The target is a stress-response A/B barrel domain-containing protein from Naegleria.

Target sequence: MSKKVDHVVFFKLREVSEEKEKELMEELNALPSKIEGVQTLTFGRNITPERAKGYNYALRATFDSREIIQKYAIHPDHVKVATKLKELFEAPPICLDWEY

Starting nanobody, numbered sequentially along the chain: QVQLVESGGGLVQAGDSLRLSCAASGRTSSKYVVGWFRQALGKEREFVAVINSSDGTTYYTDSVKGRFTISRDNAKNTVYLQMNSLKPEDTAVYYCARQDYDDDDDYYPDFGPFYWGQGTQVTVSS

Computed backbone of the complex, before any changes:
């Protein structure tokens, strides 16, 4: 019964300095070590912008189970960096979650 | 805009039960996630339990599974944590946290407003 979850988010973010981008990447990439049940997480800048319709960053995470989606969402370490990302939104992000 | 008030804490003996309440006031979303966290003296705040209003999904940290139950009463805009078979190790300040899903068309639920309560002390003596 413990299907894993892939969690994917596409962002349309305003441009930031390289220093700010590095801070966001470090903070996001640290979440698996801080939130039990988050197996992996990567966050990166899109390298193929011609097809992206302005979406310029993506996040992919793997969770142990669908219940981790809610634990991750409300976790203080996630909320802190999610608040920083929200300040940069130029459009609503696109989020998909699926079991496998 | 939303305020959370925890209640129901106190001093009890090992083996006793308590029910914590997290009451939300103000303008709230009908779709939300509420979690309970706890912080023992000298330790970092840790996750205890979470409930999602949309699909009723719950999740518990391992040390409380089978003893604690998170539930909701939407008419009272209140989430409960029923704590049974309490142990001295459960002694902590218990905080509720709430994330409302953003109902605006321009907004994805995981980035909606987030609130903490002020905490309620639970002390379990042997």
């Amino acid at each position: 019964m413990s299907k894993k979850v892939d969690h994917v988010v596409f962002f349309k973010l305003r441009e930031v300095s390289e220093e700010k981008e590095k801070e966001l990447m470090e903070e996001l990439n640290a979440l698996p070590s801080k939130i039990e049940g988050v197996q992996t997480l990567t966050f990166g800048r899109n390298i193929t912008p011609e097809r992206a319709k302005g979406y310029n960053y993506a996040l992919r995470a793997t969770f142990d189970s669908r219940e981790i989606i809610q634990k991750y969402a409300i976790h203080p370490d996630h909320v802190k960096v999610a608040t920083k990302l929200k300040e940069l939104f130029e459009a609503p992000p696109i989020c998909l979650d699926w079991e496998y | 805009q939303v305020q959370l008030v925890e209640s129901g804490g106190g001093l009890v003996q090992a083996g006793d039960s308590l029910r914590l309440s997290c009451a939300a006031s103000g303008r709230t979303s009908s779709k939300y996630v509420v979690g309970w966290f706890r912080q023992a003296l000298g330790k970092e705040r840790e996750f205890v339990a979470v409930i999602n209003s949309s699909d009723g999904t719950t999740y518990y940290t391992d040390s409380v599974k089978g003893r604690f139950t998170i539930s909701r009463d939407n008419a009272k805009n209140t989430v409960y944590l029923q704590m049974n078979s309490l142990k001295p190790e459960d002694t902590a300040v218990y905080y509720c946290a709430r994330q409302d899903y953003d109902d605006d068309d321009d907004y994805y639920p995981d980035f909606g407003p987030f609130y903490w309560g002020q905490g309620t002390q639970v002390t379990v003596s042997s």

All structures and changes in binding described here are computational predictions, and none has been checked by experiment.

The first mutant carries N52->H in the binder's CDR2, where the asparagine rests against Q70 on a target helix. The mutation is predicted to weaken binding, and the starting design remains the current lead. The complex cannot be modelled reliably, so the histidine's contacts are unknown. Its ring may be too bulky for the space beside the target's Q70.

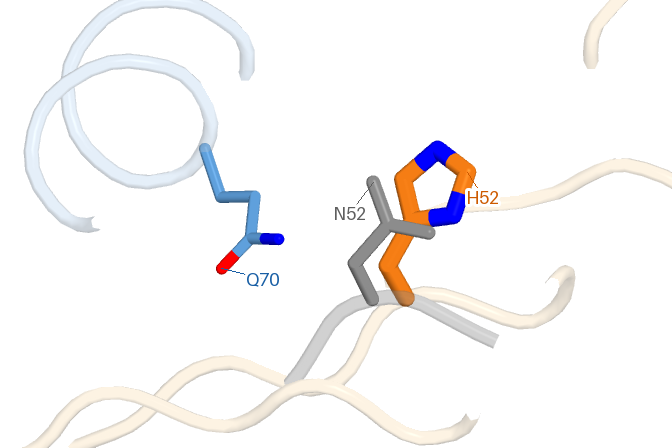
N52->H beside the target's Q70, with the old side chain in gray, the new one in orange and target residues in blue. These views use one predicted model apiece and draw its polar contacts as dashes; the text counts only contacts that most of the models share.

Q99->W changes a CDR3 glutamine that only grazes the target's A73 and I74. This mutant is expected to be a weaker binder and is set aside. No dependable pose emerges. A hydrophobic neighbor does not guarantee room for a large ring, and the rigid indole may crowd the helix.

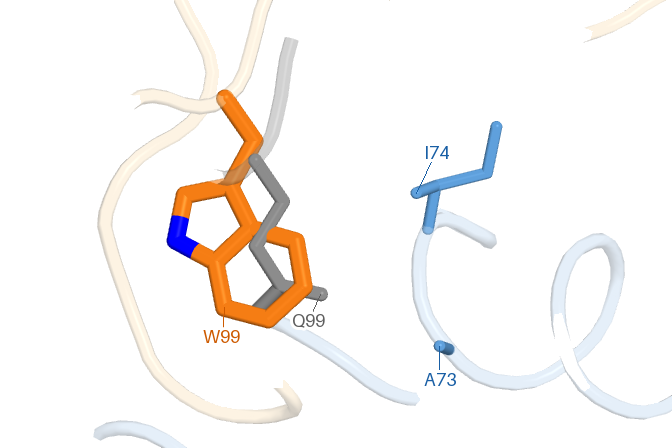
Q99->W with the target's A73 and I74.

Three CDR3 mutations come together in Q99->E, D106->T and F114->L. In the current lead, Q99 brushes the target's A73 and I74, D106 just reaches its P92, and F114 lies against its I74 and V79. The combination is predicted to bind more weakly and is dropped. Its placement is uncertain, and the effects of a new charge, a lost charge and a smaller hydrophobe cannot be separated.

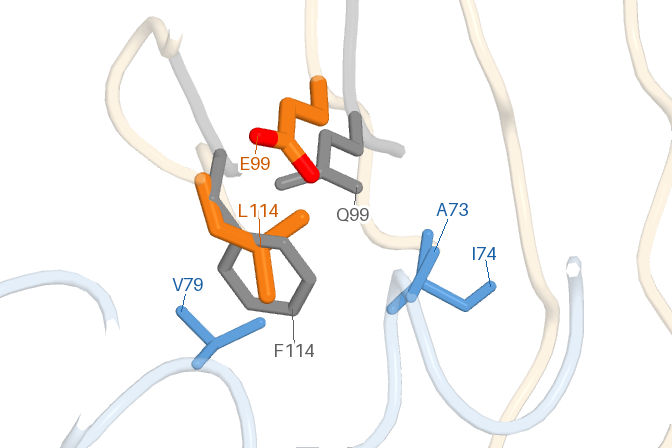
F114->L and Q99->E near the target's A73, I74 and V79.

The next mutant combines N52->D, F111->L and F114->D. Besides the contacts of N52 with the target's Q70 and of F114 with its I74 and V79, this involves F111 of CDR3. That ring sits among the target's F11, A82, F89 and P93, while its backbone hydrogen-bonds to K86. Binding is predicted to weaken greatly, and the current lead stands. No trustworthy pose is found. Replacing two aromatic rings, one with a carboxylate, plausibly costs hydrophobic contact, though this mutant cannot apportion the loss.

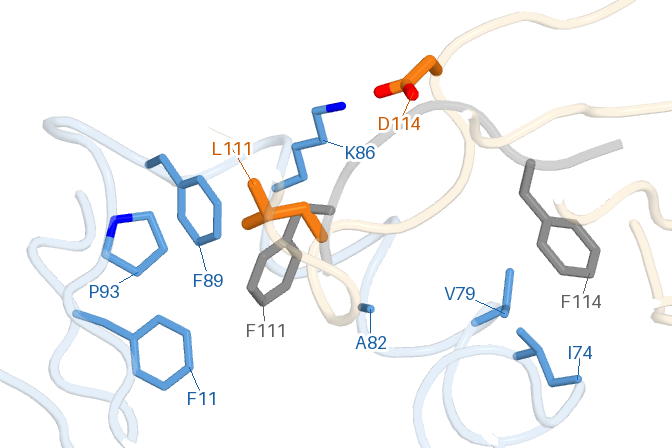
F111->L and F114->D among the target's F11, I74, V79, A82, F89 and P93.

F111->L is then made alone, replacing the ring held by the target's F11, A82, F89 and P93. The result is expected to be a much weaker binder and is discarded. It too lacks a reliable pose. Leucine is hydrophobic but smaller and branched, so it probably cannot fill this pocket as a flat ring does. This mutation could by itself account for the preceding loss.

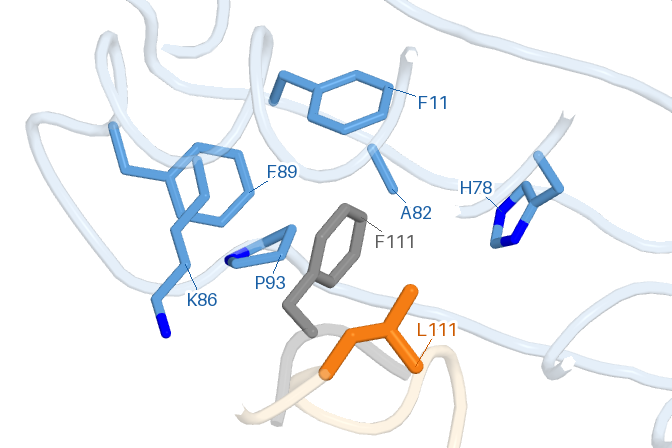
F111->L laid onto the earlier design's pose, with the target's F11, A82, F89 and P93.

In CDR1, G35->M puts a long side chain where glycine makes only glancing contact with the target's I74. A large weakening of binding is predicted, so glycine stays. The modelled complex is too uncertain to give contacts. The absence of a side chain here may be what leaves room for the target's helix, or for the binder's own CDR3.

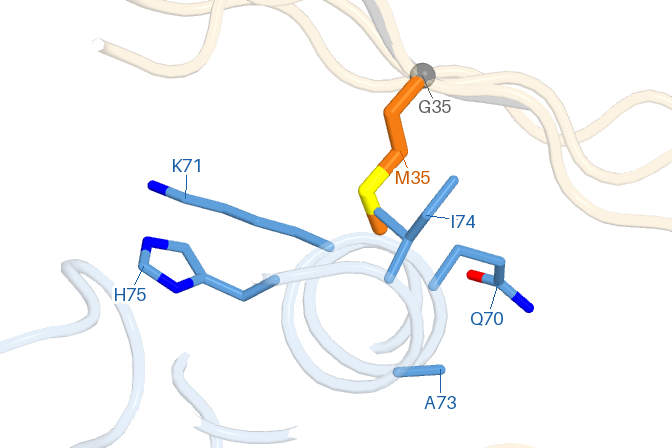
G35->M laid onto the earlier design's pose, beside the target's Q70, A73 and I74.

A97->I enlarges a residue at the base of CDR3 that touches the target's I74. Predicted binding is essentially unchanged, and the mutation is not kept. The isoleucine still meets I74, which gains contact with the binder's V50 but loses it with F114. The binder's Y108 also trades the target's C95 for P92. The extra bulk seems to redistribute the packing without improving it.

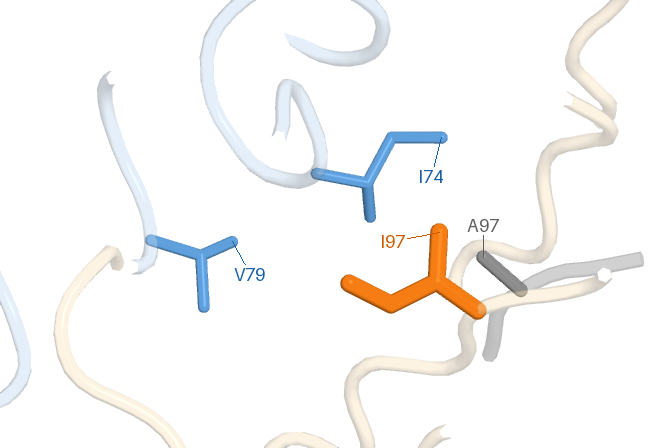
A97->I with the target's I74 and V79.

Y108->D replaces a CDR3 tyrosine lying against the target's P93 and C95. The mutant is expected to bind about as well as the current lead, which is retained. Aspartate keeps the contact with C95 and gives up P93. Tolerance of so drastic a substitution suggests that this ring contributes little on balance.

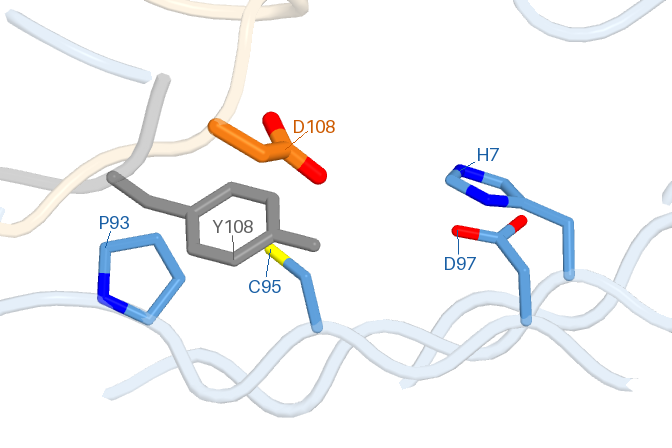
Y108->D near the target's H7, P93, C95 and D97.

Another triple mutant joins N52->D, D106->Y and F114->A. The original residues touch the target at Q70, marginally at P92, and at I74 and V79, respectively. Together the mutations are predicted to weaken binding, and they are not adopted. With no credible pose, the loss cannot be traced to any one of them.

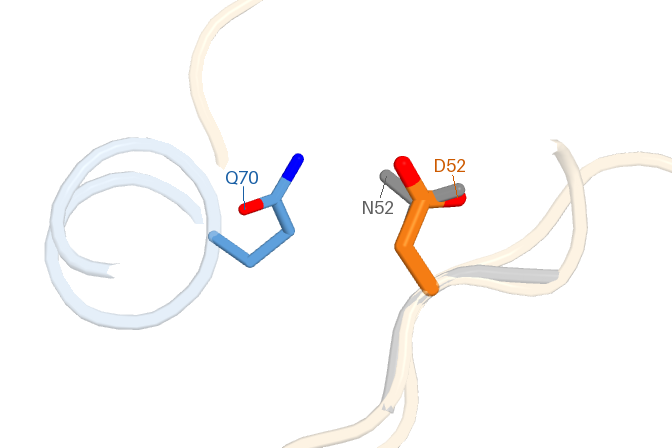
N52->D laid onto the earlier design's pose, next to the target's Q70.

V33->Q alters a CDR1 valine that nestles against the target's Q70 and I74. The mutant is predicted to bind more weakly, so valine is retained. Its pose is unresolved. A longer, polar side chain is probably a poor substitute beside I74, where an amide could lose water without finding a hydrogen-bond partner.

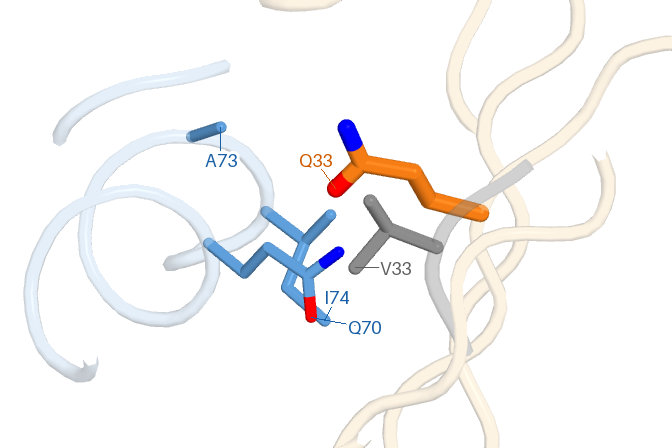
V33->Q with the target's Q70, A73 and I74.

Y59->L, in CDR2, replaces a tyrosine that lies across the target's E67, I68 and K71. This mutation is predicted to strengthen binding greatly, and the mutant becomes the current lead. Leucine touches the same residues, so the contacts alone do not explain the gain. A compact aliphatic group may fit better against I68 and the hydrocarbon stems of the charged side chains flanking it.

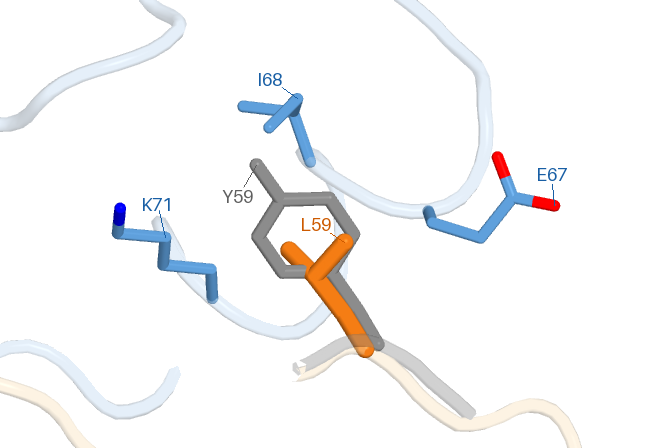
Y59->L against the target's E67, I68 and K71.

On this background come N52->D, D55->S and F114->A. In the current lead, N52 touches and hydrogen-bonds to the target's Q70, D55 of CDR2 has no lasting target contact, and F114 covers the target's I74 and V79. The mutant is expected to be a stronger binder, and all three mutations are carried forward.

D52 preserves the hydrogen bond, while the binder's S55 now grazes Q70 and its T57 also reaches that residue. A114 keeps only V79. Elsewhere, the binder's Y108 and D110 lose contact with the target's C95 and H78, respectively. Removing the charge at 55 may help CDR2 accommodate a new one at 52, but no mutation is isolated. N52->D and F114->A were also in an earlier mutant with weaker predicted binding, so their effect may depend on the accompanying residues.

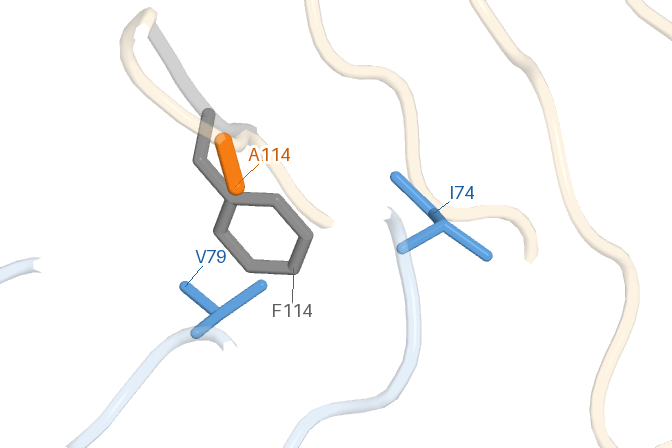
F114->A beside the target's I74 and V79.

Y107->Q changes a CDR3 tyrosine that, in the current lead, only skims the target's K86. No appreciable change in binding is predicted, and tyrosine stays. Glutamine makes the same faint contact. The binder's D110 gains a hydrogen bond to the target's H7 and a contact with H78, while F111 gains the target's V9 and loses packing against K86. These shifts apparently bring no net benefit.

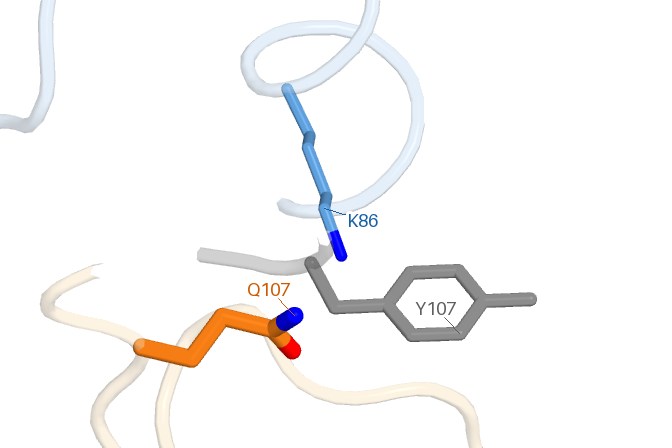
Y107->Q near the target's K86, with the old binder laid onto the new pose.

Y108->S removes the neighboring ring, which now lies over the target's F89, A91, P92 and P93. The mutant is predicted to bind more tightly and takes over as the current lead. Serine merely brushes the target's C95. The binder's D110 hydrogen-bonds to the target's H7 and touches H78, and F111 loses its packing against K86, though similar shifts accompanied Y107->Q without a gain. The binder's Y107 now covers much of the vacated patch, so a small residue at 108 may let the loop settle better. Aspartate was neutral here, but it is charged and was tried on a different background.

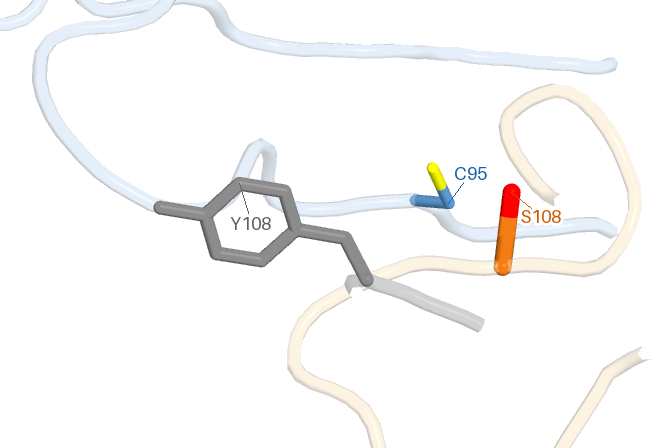
Y108->S near the target's C95, with the old binder laid onto the new pose.

F111->W enlarges the ring that now sits among the target's V9, F11, A82, L85, F89 and P93, with its backbone bonded to K86. Weaker binding is predicted, and the current lead is unchanged. Tryptophan retains all of these contacts, so they do not reveal the cause. The larger ring may fit with some strain.

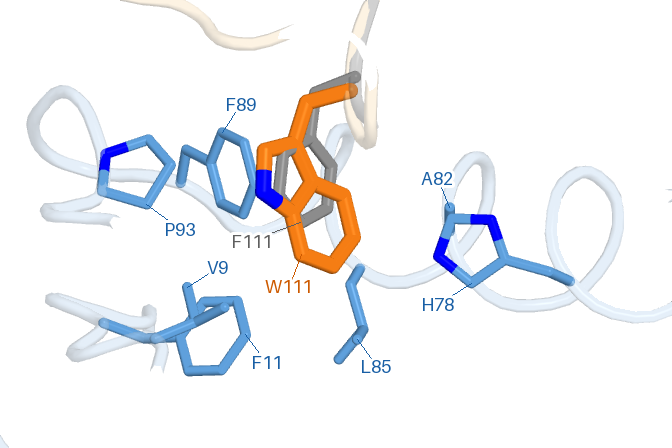
F111->W among the target's V9, F11, A82, L85, F89 and P93.

F111->Y adds just a hydroxyl to the phenylalanine in that same pocket. This mutant is expected to be a weaker binder and is passed over. The backbone bond to the target's K86 survives, but the ring loses its pocket contacts and meets the target's A73 instead. The binder's Y107 lets go of K86, and its D110 loses the target's H7 and H78. The hydroxyl is probably costly to bury among nonpolar side chains.

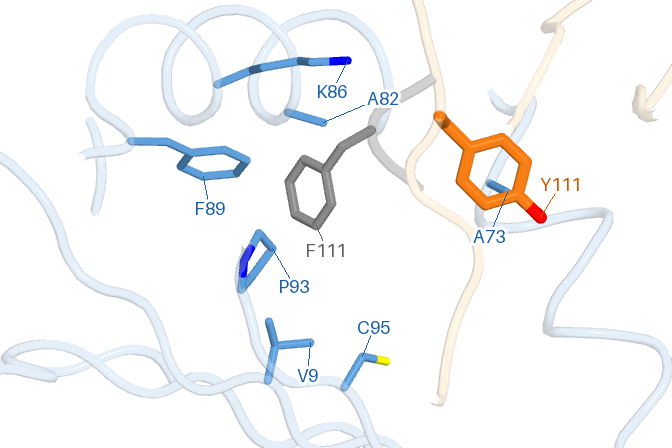
F111->Y with the target's V9, A73, A82, K86, F89 and P93.

D105->E, P109->I and F111->W are made together in CDR3. D105 has no persistent target contact, P109 lightly touches the target's A73, and F111 occupies the pocket. The set is predicted to weaken binding severely and is rejected. E105 stays clear of the target and I109 presses against A73, but W111 leaves the pocket and only grazes the target's T83. Contacts from the binder's L59 to the target's I68 and from Y107 to K86 also vanish. Since tryptophan alone stayed in the pocket, losing the proline's constraint may have reshaped the loop, although that mutation is not isolated.

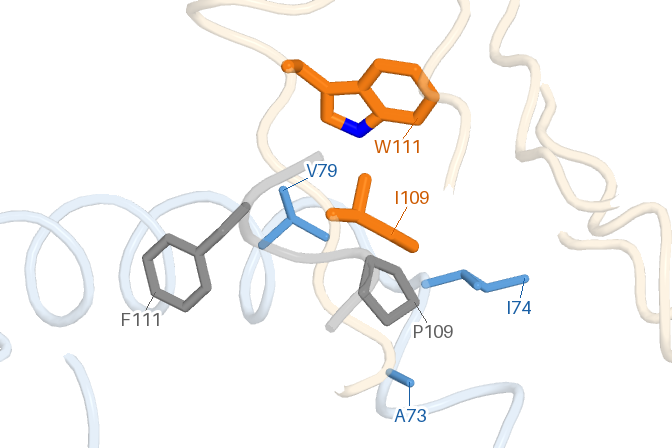
F111->W and P109->I near the target's A73, I74 and V79, with the old binder laid onto the new pose.

A114->G removes the methyl group that touches the target's V79. The mutant is predicted to bind far more weakly, so alanine is kept. Glycine makes no stable target contact, and the binder's distant L59 loses the target's I68. So large an effect suggests that added backbone flexibility unsettles CDR3, on top of the lost hydrophobic contact.

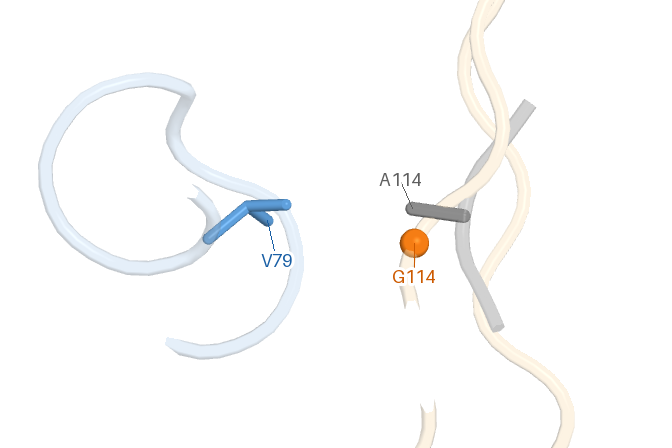
A114->G beside the target's V79.

Q99->R is combined with D105->E and F111->W. In the current lead, Q99 skims the target's A73, I74 and V79, D105 makes no steady contact, and F111 fills the pocket. Binding is expected to stay about the same, and the mutant is not taken forward. R99 hydrogen-bonds to the backbone of the target's A73 and lies against V79, while E105 remains unengaged. W111 stays in the pocket, exchanging the target's V9 for C95. The target's K86 gains a salt bridge with the binder's D106 and loses contact with Y107. The new polar interactions may offset the cost of tryptophan, but arginine's share is not established.

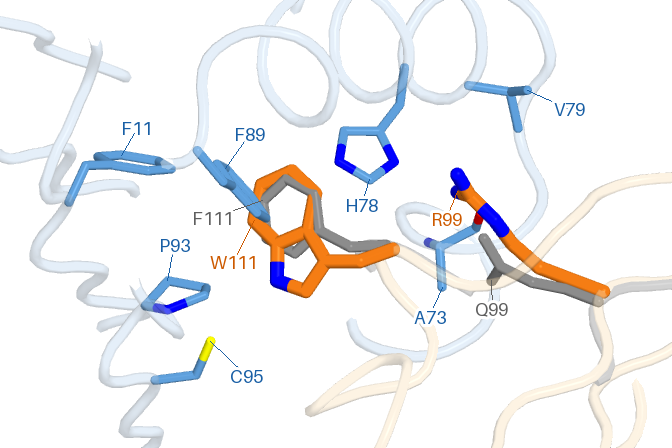
F111->W and Q99->R with the target's F11, A73, V79, F89, P93 and C95.

The best design overall carries N52->D, D55->S, Y59->L, Y108->S and F114->A. It is predicted to bind much more tightly than the starting nanobody, and its interface is modelled with confidence.

Final sequence: QVQLVESGGGLVQAGDSLRLSCAASGRTSSKYVVGWFRQALGKEREFVAVIDSSSGTTLYTDSVKGRFTISRDNAKNTVYLQMNSLKPEDTAVYYCARQDYDDDDDYSPDFGPAYWGQGTQVTVSS

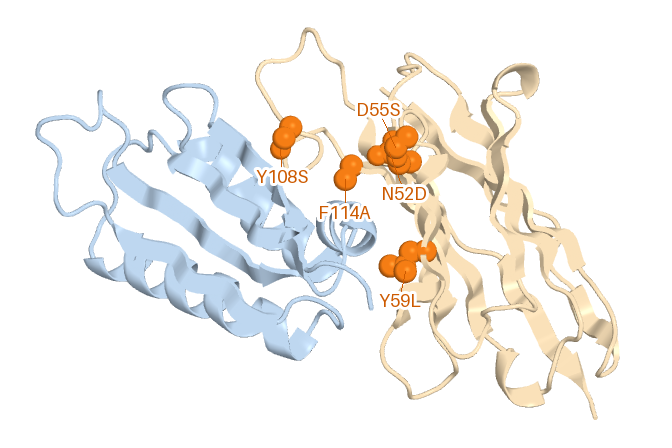
The final complex, with the target in pale blue, the binder in pale orange and side chains that differ from the start as orange spheres.

The predictions favor a binder that fills the target's hydrophobic pocket of V9, F11, A82, L85, F89 and P93 with phenylalanine at 111, whose backbone bonds to the target's K86. Leucine, tyrosine and tryptophan each serve less well. Nearby, the favored loop has a small serine at 108, Y107 over the target's F89, P92 and P93, and D110 hydrogen-bonded to the target's H7.

Along the target's helical face, the predictions favor compact side chains. Leucine at 59, against the target's E67, I68 and K71, gives the largest predicted gain. The binder's V33 and A97 meet the target's I74, and A114 meets its V79. The binder's D52 hydrogen-bonds to the target's Q70, though its benefit is seen only together with S55 and A114. Framework aromatics F37, F47 and W116, none of them varied, cover the target's K71 and I74 through P76.

The substitutions to avoid, by these predictions, are bulky groups at binder positions 35 and 52, tryptophan at 99, glutamine at 33 and glycine at 114, and proline is probably best left at 109. The fit of each side chain appears to matter more to this target than the sheer amount of contact.